# A minibinder against NADH-quinone oxidoreductase subunit C

The target is subunit C of NADH-quinone oxidoreductase from Candidatus Acetothermia bacterium.

Target sequence: MPLESAWELLARFSPRREGNSIWATVPTDEAPSLLEALYLQGWSYLSAISAVDWPQRGALELVYHLWSLEDKGFVHLKVELDRTAPEFPSLAQLFGGSAQVNEREIYELFGVDFPGNPALGPLFLEGWEGPPPFRKDFDWRAYVRDAYYSEAREEDRAYFQD

Starting binder, 70 residues: GIPYIIHKGIKYVLIDVQEFEEDGDEVREFIFINPKIPKKKRKALVLTLRNDKDGHFDVTLRLKKKIKRR

In silico complex, binder last:
């Protein structure tokens, strides 16, 4: 079964199994080969690429959520990137347009580069000035308050419903 | 300078940020306006970033007349 094959492939990374799902954290430099191997085993549907910012340990974490119709299960492959200059090879050639678009979101929101993505660039934020908005170590509320907070700016917030 | 976005050719400036938890998700709303539009006719451009405990995220960008205070 593809679940058993994935378990064997990932065994040396101390994987965790929960029902029909496998969780493993793998080294960044091995992850592209492992994702391709999982694809060839039948884990050919990329449901999502998730991203988590871990400022305290200097990491951005990517999670590749691979699904198999045959097993009706998931493999969740975690990769930690260095926050300073995070990059990871694009999986768009392997998983298609869903990977391409999801990588653009992560590029825009977290600041991860994806070499090999043919359309890498913002999806939503034309003219955005500032660090990637989902990075946790920038206090946007304090910044806005220092730049904008006044009685006049309180009036600009008059359309809040309560 | 004042943080802003150009959306469909229109400049919107950042005026507020709300951060809250909803159904176990971390939510961050960036709220923008065009200050050249009279206050009574303004819509807010809201960039909503939602992140669940497993790291799944969702992003939306919508014009809204009313925004729930969080």

The binder lays its strands across a largely hydrophobic surface. Its Phe57 sits among target Ile106, Leu109 and Phe110, its Phe30 meets target Trp128, Pro133 and Trp140, and its loops reach the target's C-terminal tail. All structures and outcomes here are computed, and none has been tested experimentally. Each mutant is built on the best design so far, the incumbent, and compared with it.

## The middle strands and loops

The L14F and K66L mutant is predicted to lose affinity. Binder Leu14 originally rests on target Val144, and binder Lys66 on target Gln161. The mutant cannot be placed reliably on the target, so its contacts offer no explanation.

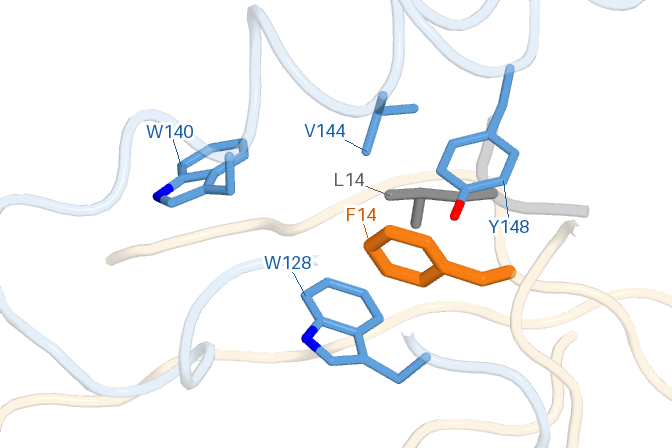
L14F near target Trp128, Trp140, Val144 and Tyr148, with the old side chain gray, the new one orange and target residues blue. These views use one predicted model apiece and draw its polar contacts as dashes; the description keeps to bonds found in a majority of the models.

Q18W with R28M is also expected to reduce affinity. Binder position 18 leaves target Phe160 and only grazes Arg141. Binder Met28 lies against target Pro133, Phe134 and Trp140, but cannot make arginine's hydrogen bond to the Pro133 backbone. Either loss could matter.

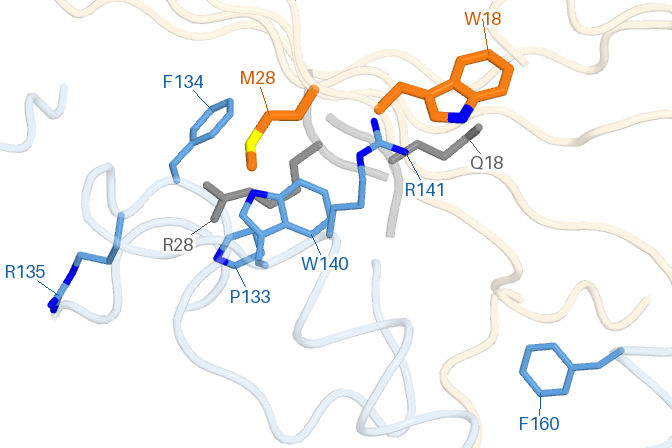
R28M and Q18W with target Pro133, Phe134, Trp140, Arg141 and Phe160.

With K39R and R69L, the modelled complex holds about as before. Binder Arg39 keeps the salt bridge to target Glu155 and adds one to Asp156. Binder Leu69 escapes a like-charge approach to target Arg157 but gives up the salt bridge to Asp162. Gains and losses may cancel, and the starting design stays.

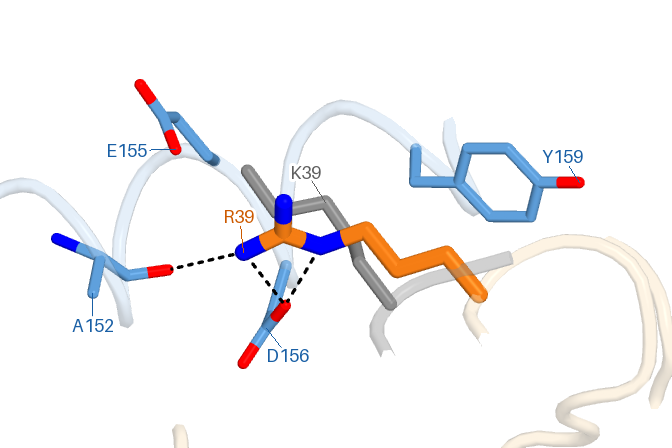
K39R with target Ala152, Glu155, Asp156 and Tyr159.

## Strand 4 and the neighbouring sheet

The N51Q replacement helps predicted binding, and this mutant becomes the incumbent. Like asparagine, binder Gln51 touches target Phe134, but it also hydrogen-bonds to the backbone of target Ala51. The extra methylene probably brings the amide within reach.

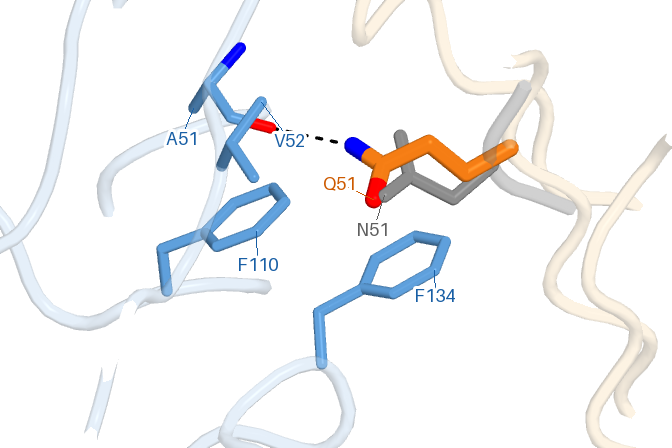
N51Q with target Ala51, Val52, Phe110 and Phe134.

The I15M and F32Y mutant is a much weaker predicted binder. Binder position 15 moves from target Tyr148 and Phe160 to Tyr149 and Asp156. Binder position 32 loses target Trp128 and merely brushes Phe124 and Leu125. A flexible methionine and an added hydroxyl may both fit this aromatic surface poorly.

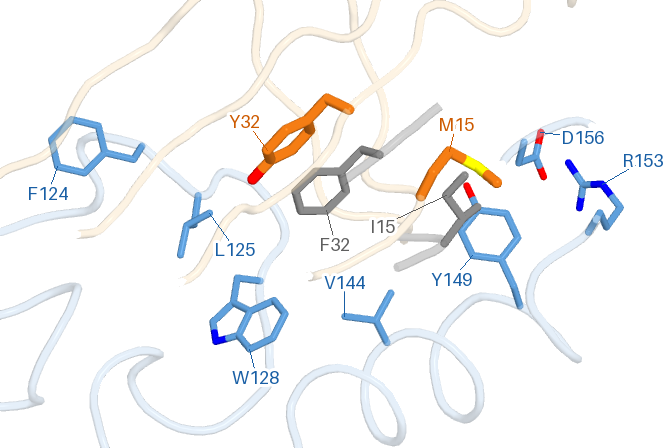
I15M and F32Y with target Phe124, Leu125, Trp128, Tyr149 and Asp156.

Next come L49Y and K65F, and computed binding declines. Binder Tyr49 meets the same target residues as leucine: Leu109, Pro133 and Phe134. Binder position 65 loses only a glancing touch on target Tyr159. The contacts explain little, though tyrosine may be too large or polar for this patch.

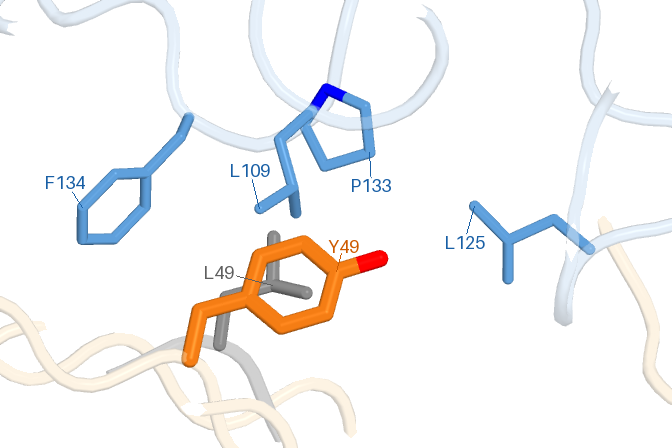
L49Y with target Leu109, Leu125, Pro133 and Phe134.

## Strands 3 to 5

E26D with H56L is predicted to be neutral for affinity, leaving the incumbent in place. The shorter binder Asp26 loses the salt bridge to target Lys136, while binder Leu56 lies on target His65 as histidine does. The bridge may be dispensable, unless the leucine compensates.

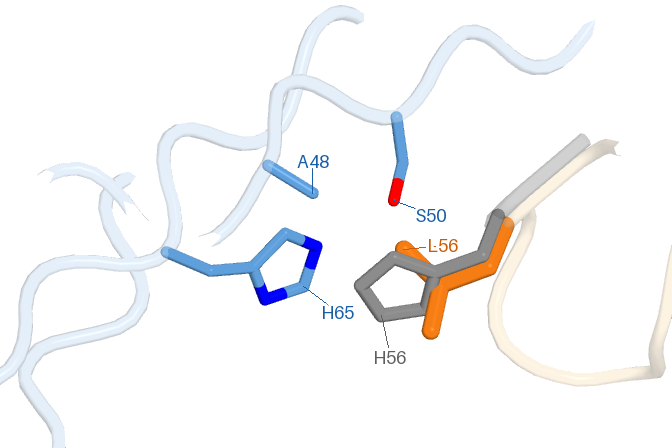
H56L with target Ala48, Ser50 and His65.

L47D with K64R is predicted to reduce affinity sharply. Binder Asp47 abandons leucine's contact with target Leu125, and binder position 64 has no lasting contact as either residue. A carboxylate facing a hydrophobic side chain is the likelier cause.

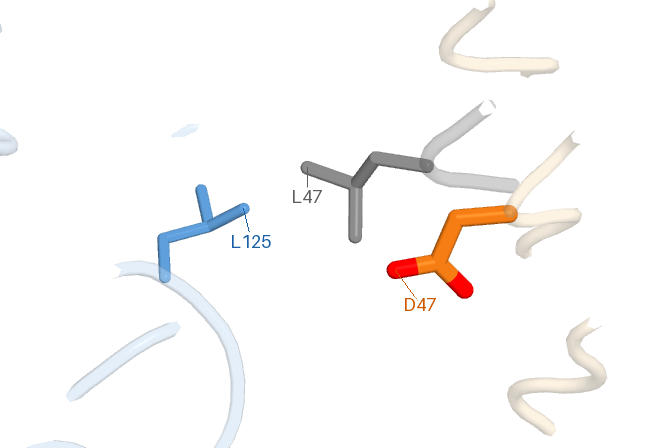
L47D with target Leu125.

With E26V and G55A, the modelled complex weakens. Binder Val26 cannot pair with target Lys136. Binder Gly55 only skims target Ser50 to Val52, whereas alanine makes a backbone hydrogen bond to Ser50. Since the earlier E26D mutant loses the same salt bridge without a net penalty, the added methyl is a suspect, though an unproven one.

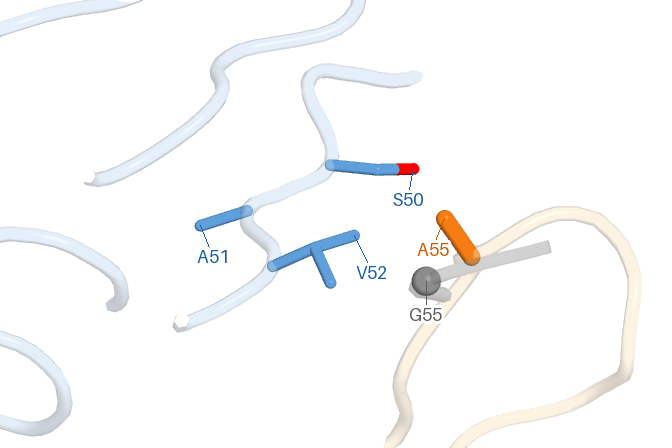
G55A with target Ser50, Ala51 and Val52.

Together, L47V and H56F help predicted binding and join N51Q in the incumbent. Binder Val47 keeps the contact with target Leu125. Binder Phe56 extends histidine's packing on target His65 to Ala48 and Ser50, and binder Gly55 forms a backbone hydrogen bond with target Ala51. Fuller coverage of the target's strands plausibly helps, but neither replacement is tested alone.

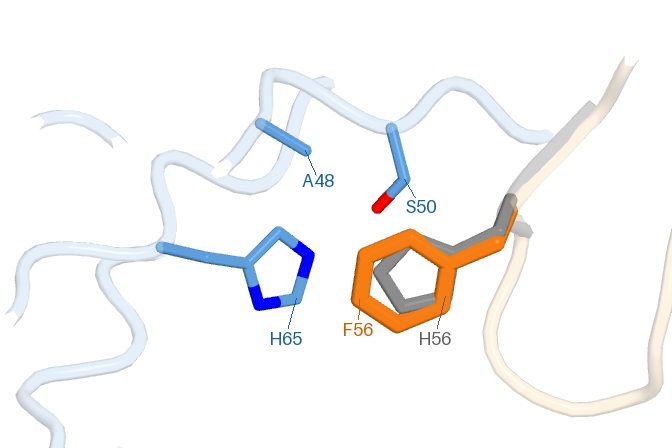
H56F with target Ala48, Ser50 and His65.

The R28W and F57W mutant is modelled as a far weaker binder. Binder Trp28 still touches target Phe134 and Trp140 but loses arginine's hydrogen bonds to the backbone of Pro133 and Arg135. Binder Trp57 keeps phenylalanine's partners, including target Ile106, Leu109 and Phe110, and also reaches Ser50 and Ala51. Crowding there, the lost hydrogen bonds, or both could be responsible.

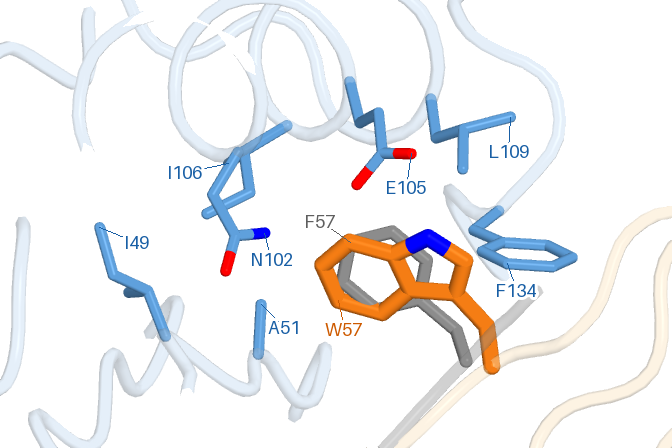
F57W with target Ala51, Glu105, Ile106, Leu109 and Phe134.

## The N-terminal strands and strand 5

Y4L and L14A bring an improvement in computed binding, and both are carried forward. Binder position 4 goes from resting on target Gly127 to a faint touch on Gly127 and Trp128. Binder Ala14 lets go of Trp128 but keeps target Val144. Nearby, binder Val13 gains target Tyr148, and binder Asp16 forms a salt bridge with target Arg145. Smaller side chains may let strand 2 settle against the target's helix.

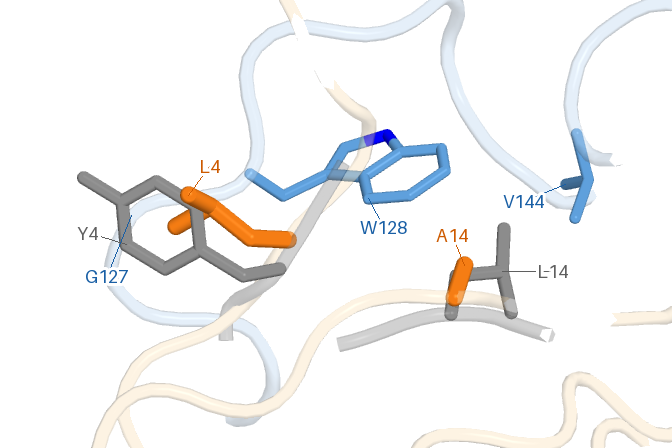
L14A and Y4L with target Gly127, Trp128 and Val144.

F56Y is an affinity-neutral change in the prediction and is not kept. Binder Tyr56 retains target Ala48 and His65, trading the Ser50 contact for a hydrogen bond to His65. The site seems to accept either ring.

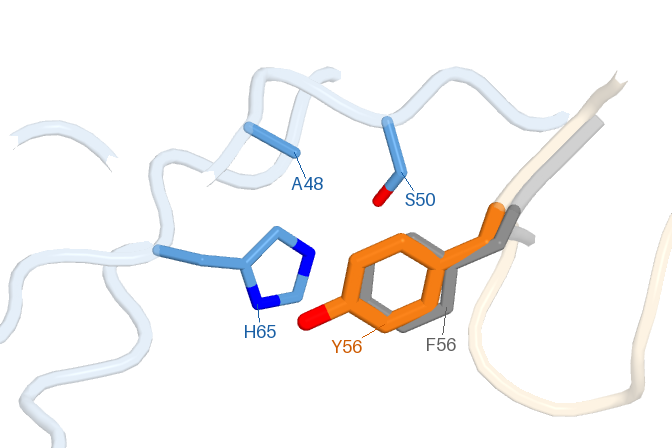
F56Y with target Ala48, Ser50 and His65.

F57V is expected to lower affinity greatly. Binder Val57 still touches target Leu109, Phe110 and Phe134, but no longer reaches Glu105 or Ile106. The backbone hydrogen bond from binder Gly55 to target Ala51 also disappears. Valine probably leaves the pocket underfilled.

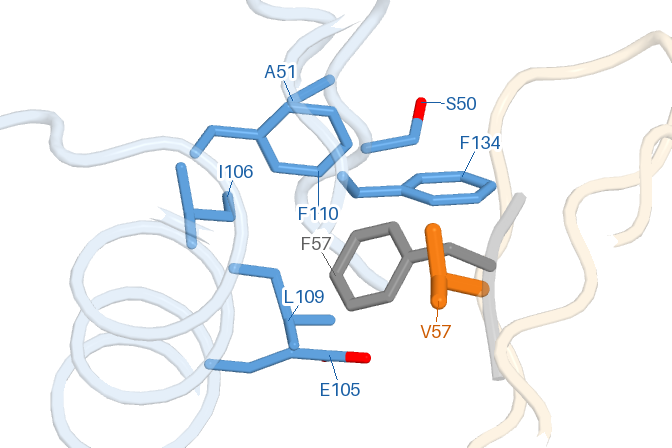
F57V with target Glu105, Ile106, Leu109, Phe110 and Phe134.

Owing to I6E, the predicted complex weakens. Binder position 6 keeps its backbone hydrogen bond with target Glu126, but isoleucine's packing gives way to a carboxylate beside that acidic residue. Repulsion is the likely cost.

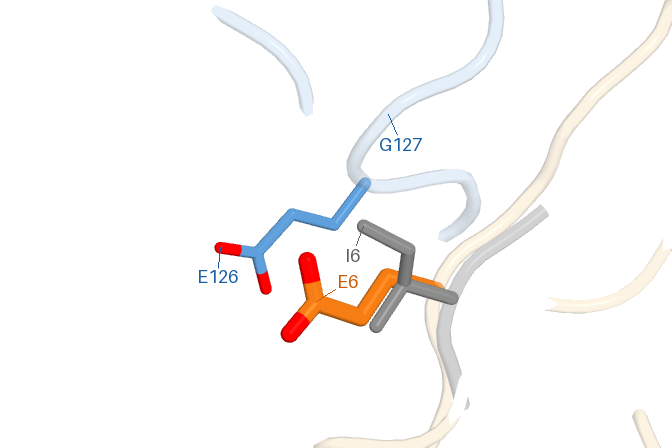
I6E with target Glu126 and Gly127.

I2L with A14H badly hurts modelled binding. Binder Leu2 gains target Ala147 and Tyr148, where isoleucine has no stable contact. Binder His14 stays on target Val144, but binder Phe30 loses Val144 and binder Asp16 loses its bridge to target Arg145. Bulk at position 14 may displace strand 2, which would also fit the L14F and L14A mutants.

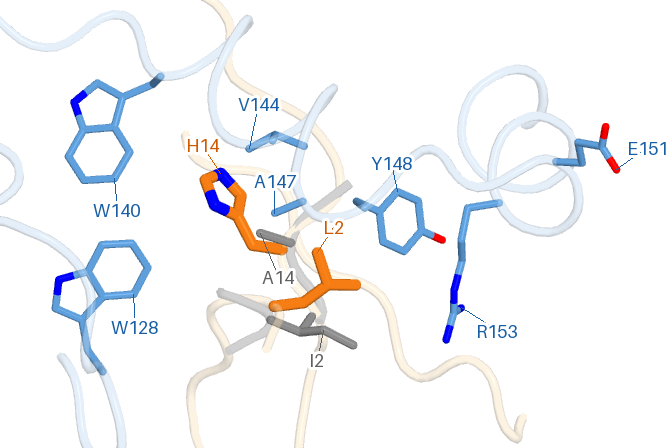
A14H and I2L with target Trp128, Trp140, Val144, Ala147 and Tyr148.

## The final design

The best design carries Y4L, L14A, L47V, N51Q and H56F. It is predicted to bind far better than the start, with a confidently modelled interface.

Final sequence: GIPLIIHKGIKYVAIDVQEFEEDGDEVREFIFINPKIPKKKRKALVVTLRQDKDGFFDVTLRLKKKIKRR

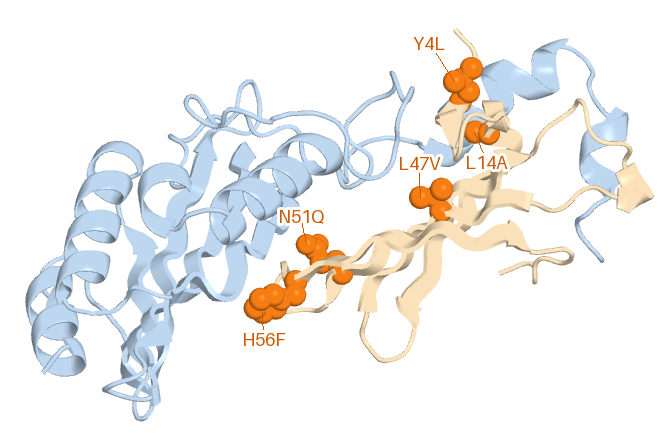
The whole final complex, with the target pale blue, the binder pale orange and side chains that differ from the start as orange spheres.

## What this target wants

The predictions favor phenylalanine at binder position 57, filling the pocket around target Ile106, Leu109 and Phe110. Beside it they favor Phe or Tyr at 56 against target His65, and glutamine at 51 to reach the target's Ala51 backbone. Isoleucine at binder position 6 is preferred to an acid facing target Glu126.

Evidence from paired replacements is less certain. It favors a small residue at binder position 14, an aliphatic one at 47 against target Leu125, and arginine at 28 for backbone hydrogen bonds. It also supports keeping binder Ile15, Phe32, Leu49 and Gly55. Binder Phe30, never varied, sits on target Trp128 and Trp140.

The predictions argue against shrinking binder position 57 and, more tentatively, against enlarging it, adding rings at 14 or placing a charge at 47. Rearranging the salt bridges at binder positions 39 and 69 brings no predicted gain.